Researcher: The surface this nanobody covers is a patch of strands and adjoining loops on a YtkA-like domain-containing protein from Chloroflexota.

The target is: MTMDLFFPEDLTPRAAPEETRITELHAEPHPDRSRVRVNMEITPFQTRPYVDITLTDADGNEIATTSFVEPMTWKLEFTLHIRGKADPAGAYRLEARLYYPEGPAAEPVSYEFEIPKAE

The starting binder is: QVKLEESGGGLVQAGGSLRLSCAASERIFSKRSNAWFRQAPGAEREFVAVINLFGDRTYYADSVKGRFTISRDNAKVTVYLQMNNLKREDTAVYFCAVPKSNIWPYFGDSADYWGQGTQVTVSS

The predicted pose of the binder on its target:
Amino acid sequence: MTMDLFFPEDLTPRAAPEETRITELHAEPHPDRSRVRVNMEITPFQTRPYVDITLTDADGNEIATTSFVEPMTWKLEFTLHIRGKADPAGAYRLEARLYYPEGPAAEPVSYEFEIPKAE
Amino acid sequence: QVKLEESGGGLVQAGGSLRLSCAASERIFSKRSNAWFRQAPGAEREFVAVINLFGDRTYYADSVKGRFTISRDNAKVTVYLQMNNLKREDTAVYFCAVPKSNIWPYFGDSADYWGQGTQVTVSS
């Protein structure tokens, strides 16, 4: 059960749960306007965190969610799908919440972007 | 091509008010946070205020808190800076900017796009 303490090729100092934060968050809409590629970076960590991801539109409607339970890396790339909208154009807020169950929770980080109207 | 056009600068007495406007292209306004910076003669450019894409979150430099208000109007594709109770130290060229990052709550002091600037002069 100690295998997850050995990350290959990683000599970076590791942060305790109280100091583990989301350090980068960025979303890039796909040209098809139905998907968003997300890149997220986390403080290199001693203990693997939980991360909840929520995508909302400008009206506050939940568009997509996902979660990472104890990810093995601190650089993650994933895709969210825009569902339930006839026209995906508009502004969106991507929010990431990093926490430890029954432990500390970091201040949420958000990234805002827009999907343009179709041509 | 991204264009930022400031207006509303001028000469004003200490204690007075002034409202700056920044007109932006539809793309830049709809995608990004917007900020104001200023630069006094012989000084480095400094952050003044930032507003997020949705317009519901703002952040101010300590030196202007309570006196300046940033706002945006999505329909007019315009960002405003309302400056009240102006002081001599507010004299500067004010620049509209689009910050490099849309991450909140952390905002860096660099930008992808800058306006040409508008002069604000506060007389005693």
């Amino acid at each position: 059960m100690t295998m997850d303490l050995f990350f290959p090729e990683d000599l970076t100092p590791r942060a305790a749960p109280e100091e583990t934060r989301i350090t980068e968050l960025h979303a890039e809409p796909h040209p098809d306007r139905s998907r968003v590629r997300v890149n997220m970076e986390i403080t290199p960590f001693q203990t693997r965190p939980y991360v909840d991801i929520t995508l909302t539109d400008a009206d506050g409607n939940e568009i997509a969610t996902t979660s990472f339970v104890e990810p093995m890396t601190w650089k993650l790339e994933f895709t969210l799908h825009i569902r339930g909208k006839a026209d995906p154009a508009g502004a969106y807020r991507l929010e990431a919440r990093l926490y430890y169950p029954e432990g500390p929770a970091a201040e949420p980080v958000s990234y805002e972007f827009e999907i343009p109207k179709a041509e | 091509q991204v264009k930022l056009e400031e207006s509303g600068g001028g000469l004003v007495q200490a204690g007075g008010s002034l409202r700056l406007s920044c007109a932006a292209s539809e793309r830049i306004f709809s995608k990004r946070s917007n900020a104001w910076f200023r630069q006094a003669p012989g000084a480095e450019r400094e952050f003044v205020a930032v507003i997020n894409l949705f317009g519901d979150r703002t952040y101010y430099a300590d030196s202007v808190k309570g006196r300046f208000t940033i706002s945006r109007d999505n329909a007019k594709v315009t960002v405003y800076l309302q400056m009240n109770n102006l002081k001599r130290e507010d004299t500067a060229v004010y620049f509209c900017a689009v910050p490099k990052s849309n991450i909140w709550p952390y905002f860096g002091d660099s930008a992808d796009y800058w306006g040409q600037g508008t002069q604000v002069t506060v007389s005693s």

Modeller: Every structure and effect on binding here comes from computation, not experiment. Numbering is sequential along each chain rather than by an antibody scheme, and residues are the binder's unless marked as the target's.

Researcher: In CDR2, Phe54 lies against target Asp57, Ala58, Ala91, Tyr92, Arg93 and Glu112, its backbone hydrogen-bonding to the last. In CDR3, Ile103 touches target Glu24 and Leu25. Suppose F54Y and I103N were present. Would this be a poorer binder?

Modeller: Yes, a far poorer one is predicted, with no reliable placement. Both swaps add polarity, which may not suit these packed sites.

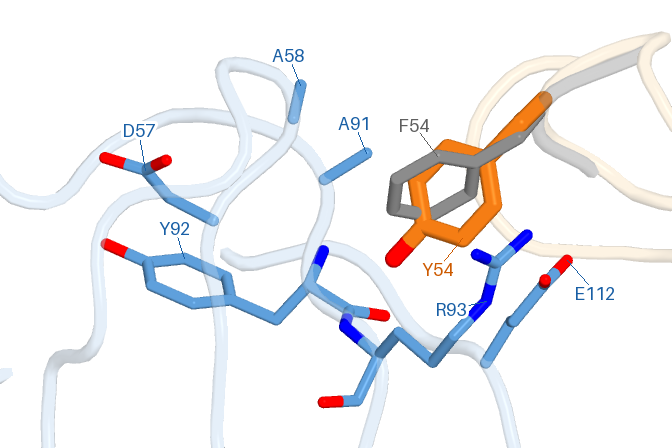
F54Y, old side chain gray and new orange, beside target residues in blue, including Ala91, Tyr92 and Arg93. These views use one predicted model apiece and draw its polar contacts as dashes; some don't hold up in repeat predictions, and the text doesn't count them.

Researcher: Asn52 in CDR2 hydrogen-bonds to target Glu112, and Pro105 in CDR3 rests on target Val109. With N52L and P105K, is binding tightened or loosened?

Modeller: Greatly loosened, by the prediction. The new contacts are uncertain, but leucine's side chain cannot hydrogen-bond, and losing proline may slacken the loop.

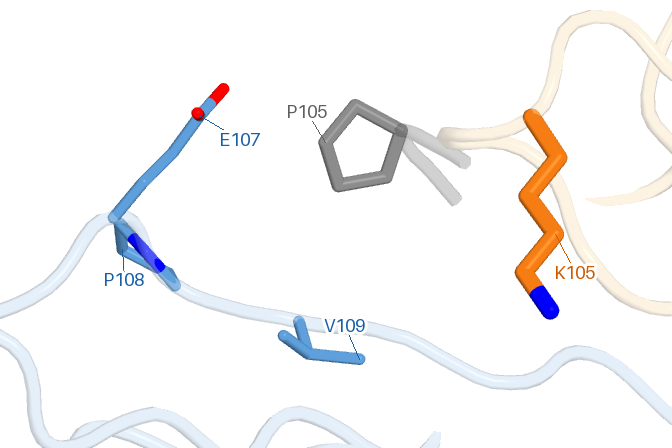
P105K overlaid on the earlier pose, near target Glu107, Pro108 and Val109.

Researcher: Asn52 and Phe54 both meet target Glu112. What is your best estimate: do N52H and F54R strengthen, weaken or preserve binding?

Modeller: They weaken it greatly, by this computed estimate, and no clear pose emerges. Arginine may be repelled by target Arg93.

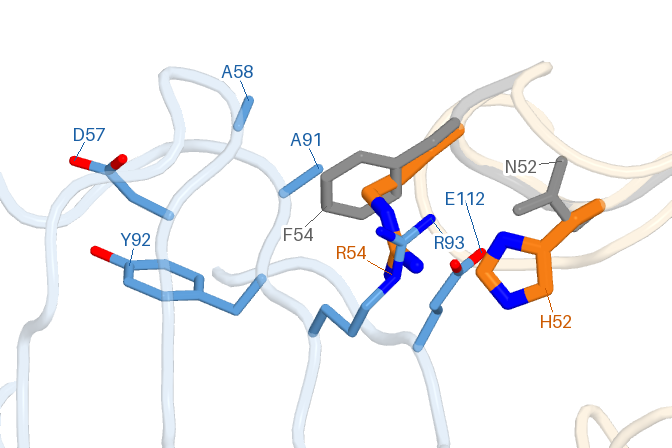
N52H and F54R overlaid on the earlier pose, near target Tyr92, Arg93 and Glu112.

Researcher: In CDR3, Asn102 touches target Tyr111 and hydrogen-bonds to the backbone of target Glu112, while Trp104 pairs backbones with target Ser110. Could N102H and W104S boost affinity?

Modeller: No, predicted binding drops sharply, leaving the geometry unresolved. Histidine may not reproduce asparagine's bond.

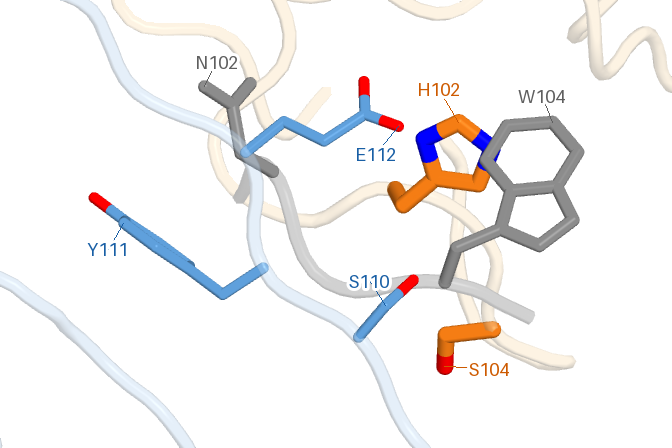
N102H and W104S overlaid on the earlier pose, with target Ser110, Tyr111 and Glu112.

Researcher: Arg57 in CDR2 lies against the like-charged target Arg93 and hydrogen-bonds to target Ser110, and Pro105 touches target Val109. Suppose R57M and P105I were present. Would binding be poorer?

Modeller: Yes, far poorer as modelled, without a dependable pose. Any relief from repulsion may be outweighed by losing arginine's polar contact or proline's rigidity.

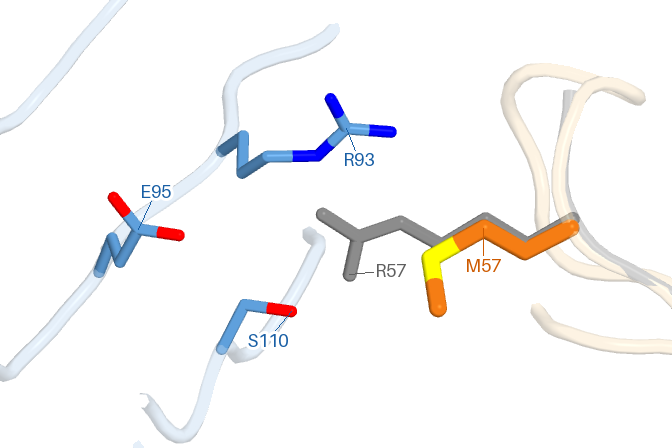
R57M overlaid on the earlier pose, near target Arg93, Glu95 and Ser110.

Researcher: Ser30 in CDR1 hydrogen-bonds to target Glu114. Leu53 in CDR2 touches target Glu112 and bonds to it through its own backbone. Do S30D and L53K tighten or loosen binding?

Modeller: They are expected to loosen it greatly. The arrangement is uncertain, though aspartate could repel target Glu114.

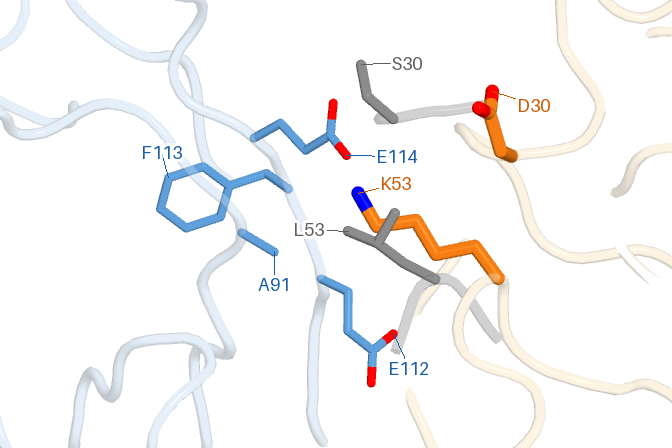
S30D and L53K with target Ala91, Glu112, Phe113 and Glu114.

Researcher: Ser33 in CDR1 and Gly108 in CDR3 have no lasting target contact. Would you estimate that S33A and G108R strengthen, weaken or preserve binding?

Modeller: Weaken it greatly, the prediction says, with no trustworthy pose. The contacts don't explain why. The starting binder remains the best design so far.

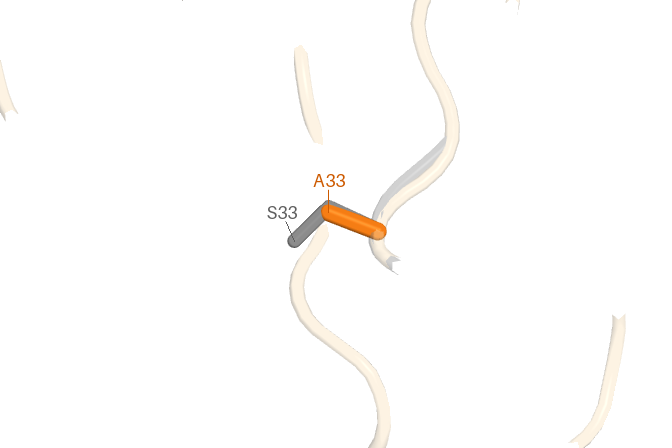
S33A overlaid on the earlier pose, with no target residue close enough to draw.

Researcher: Ile103 touches target Glu24 and Leu25, and Trp104 pairs with target Ser110. Could I103F and W104F boost binding?

Modeller: Yes, predicted binding improves, making this the best design so far. Phe103 also reaches target Ile22, Thr23 and Val109, while Phe104 keeps the backbone bond. Broader packing may help, though this step doesn't separate the swaps.

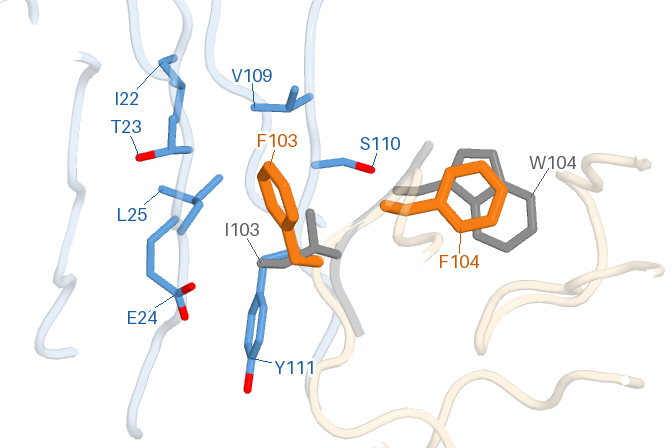
I103F and W104F with target Ile22 through Leu25, Val109 and Ser110.

Researcher: From there, Phe103 covers that patch, and Lys31 in CDR1 leans on target Glu114. Suppose K31R and F103L were present. Would the binder be poorer?

Modeller: Yes, it is predicted to be poorer. Arg31 gains a salt bridge to target Glu114, but Leu103 touches only target Thr23 and Val109, and Asn102 loses its hydrogen bond. Those losses probably outweigh the gain.

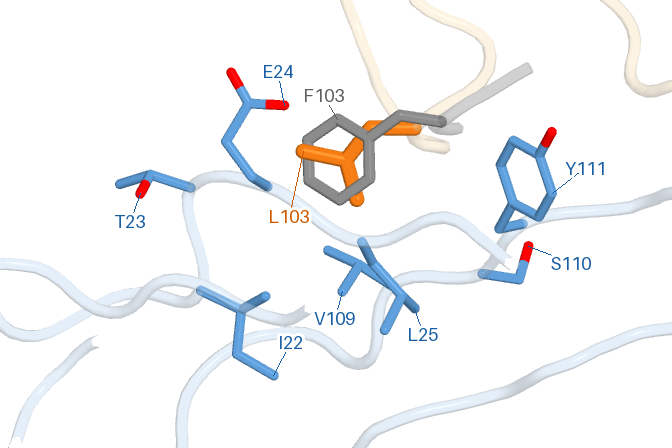
F103L with target Ile22 through Leu25 and Val109.

Researcher: Leu53 now contacts target Glu112 and Phe113, while Ser101 in CDR3 grazes target Glu24, Leu25 and Tyr111. With L53S and S101W, is binding tighter or looser?

Modeller: Much looser, as computed, with no settled placement. Serine may give up useful packing, or tryptophan may crowd the interface.

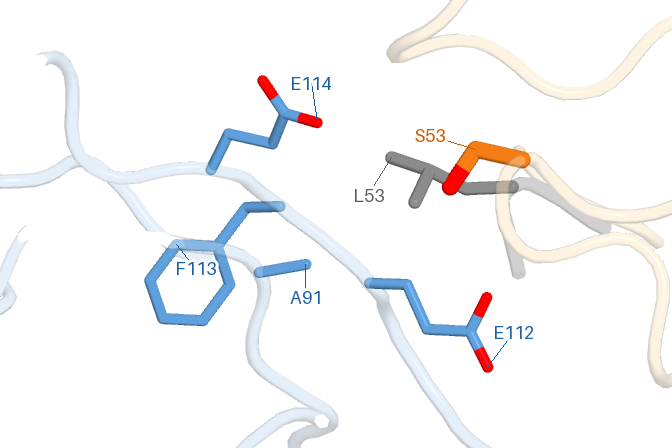
L53S overlaid on the earlier pose, near target Glu112 and Phe113.

Researcher: Phe103 spans target Ile22 through Leu25 and Val109, and Phe104 pairs with target Ser110. By your estimate, do F103M and F104W strengthen, weaken or preserve binding?

Modeller: They strengthen predicted binding, and both carry forward. Met103 keeps that patch except target Ile22, Trp104 keeps the backbone bond, and Pro105 regains target Val109. This design differs from the start only by I103M, so methionine outdoes isoleucine, perhaps because its flexible chain reaches further.

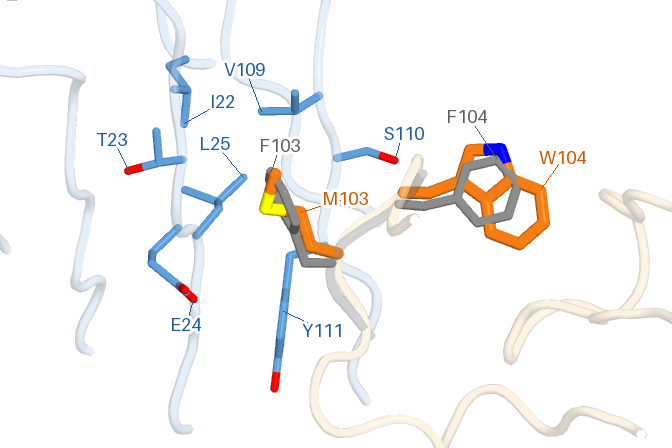
F103M and F104W with target Ile22 through Leu25, Val109 and Ser110.

Researcher: Ser30 now only brushes target Glu114, while Asn102 meets target Tyr111 and the backbone of target Glu112. Could S30G and N102K boost affinity?

Modeller: No, they are expected to reduce it. Gly30 makes no lasting contact, and Lys102 still touches target Tyr111 but loses the hydrogen bond, a plausible cause.

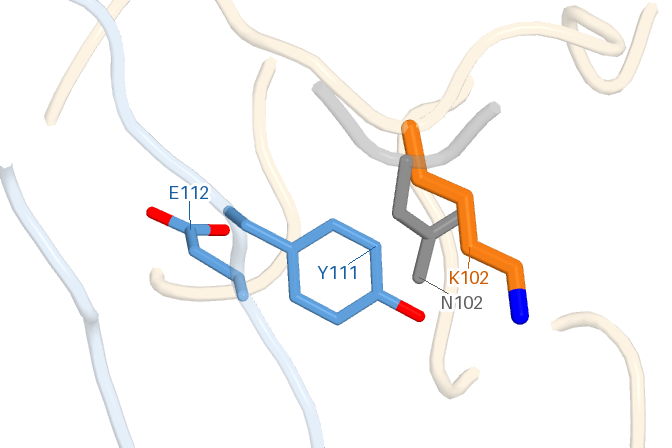
N102K with target Tyr111 and Glu112.

Researcher: Arg57 contacts target Arg93 and Ser110, and Met103 covers target Thr23 through Leu25 and Val109. Suppose R57Q and M103N were present. Would binding suffer?

Modeller: Yes, severely in the prediction, and the pose is unresolved. Asparagine may be too short and polar for that patch, though losing arginine could also matter.

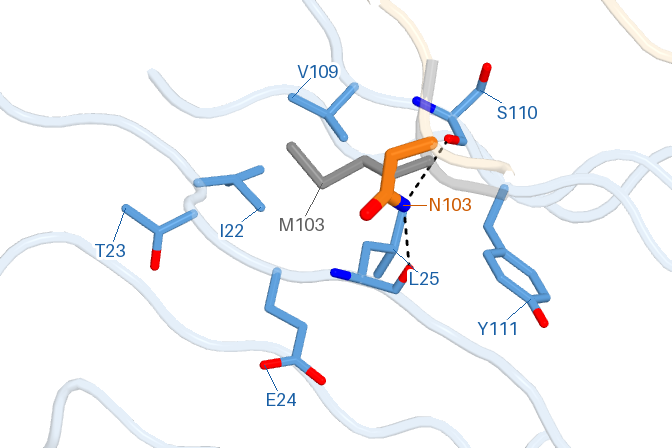
M103N with target Thr23, Glu24, Leu25 and Val109.

Researcher: Ser30 still skims target Glu114, and Asn102 holds target Tyr111 and Glu112. With S30Q and N102I, is binding tightened or loosened?

Modeller: Greatly loosened, as modelled. New contacts can't be assigned, but isoleucine cannot make asparagine's hydrogen bond, which may contribute.

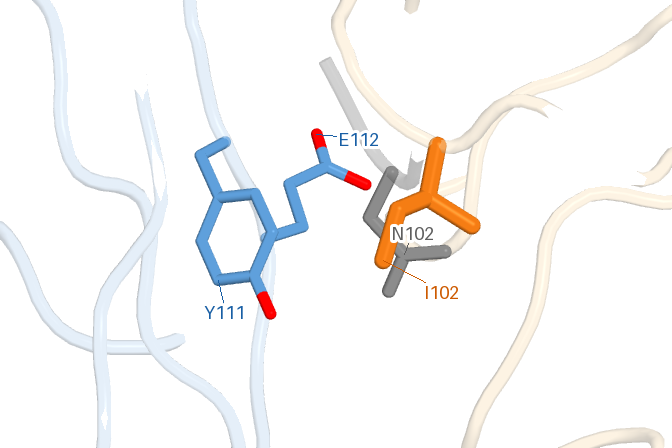
N102I with target Tyr111 and Glu112.

Researcher: Leu53 touches and hydrogen-bonds to target Glu112, and Trp104 pairs with target Ser110. What is your estimate for L53W and W104F: stronger, weaker or unchanged binding?

Modeller: Stronger, by this prediction, and both swaps stay. Both backbone bonds persist, and Trp53 spreads over target Ala91, Glu112, Phe113 and Glu114. Lys31 gains a salt bridge to target Glu114, while Arg57 loses its bond to target Ser110. The broad ring plausibly helps, but this step doesn't isolate it.

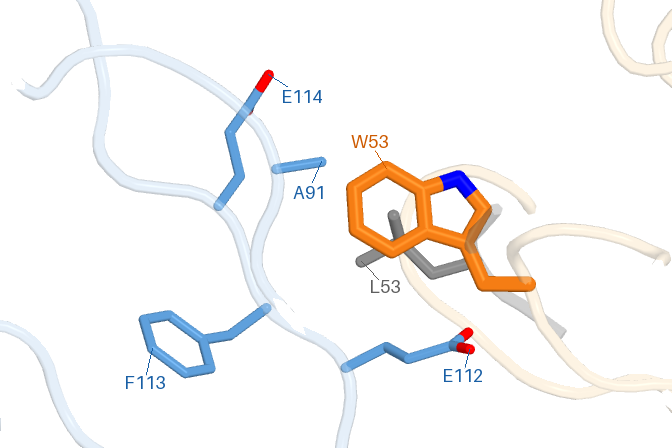
L53W with target Ala91, Glu112, Phe113 and Glu114.

Researcher: Which design is best overall?

Modeller: The one carrying L53W, I103M and W104F. It is predicted to bind far better than the start, with a confidently modelled interface.

Its sequence is: QVKLEESGGGLVQAGGSLRLSCAASERIFSKRSNAWFRQAPGAEREFVAVINWFGDRTYYADSVKGRFTISRDNAKVTVYLQMNNLKREDTAVYFCAVPKSNMFPYFGDSADYWGQGTQVTVSS

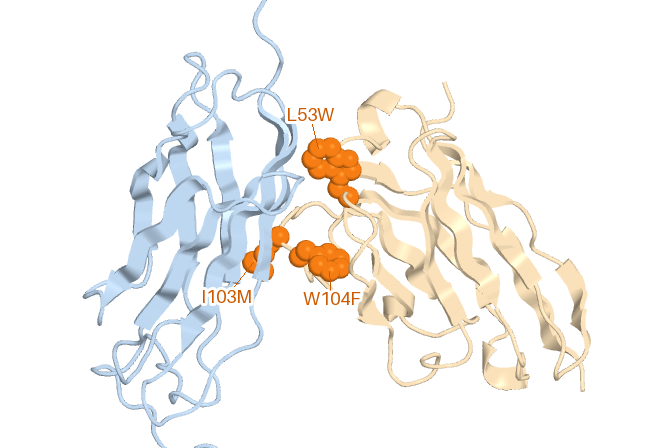
The whole final complex, target pale blue and binder pale orange, with side chains that differ from the start as orange spheres.

Researcher: What does this target want from a binder?

Modeller: The predictions favor hydrogen bonds along the target strand from Ser110 to Glu112, flanked by broad nonpolar packing. Asn102 and the backbone of residue 104, whether phenylalanine or tryptophan, bond to that strand's backbone. Asn52 and the backbones of residues 53 and 54 hold target Glu112. For packing, they favor aromatic rings at 53 and 54 and methionine at 103. Lys31, Asp56 and Arg57 supply opposite charges to target Glu114, Arg93 and Glu95, respectively.

They disfavor polar side chains at 53, 54 and 103, and replacing Asn52, Arg57, Asn102 or Pro105. Those swaps all come paired with others, so each warning is an inference.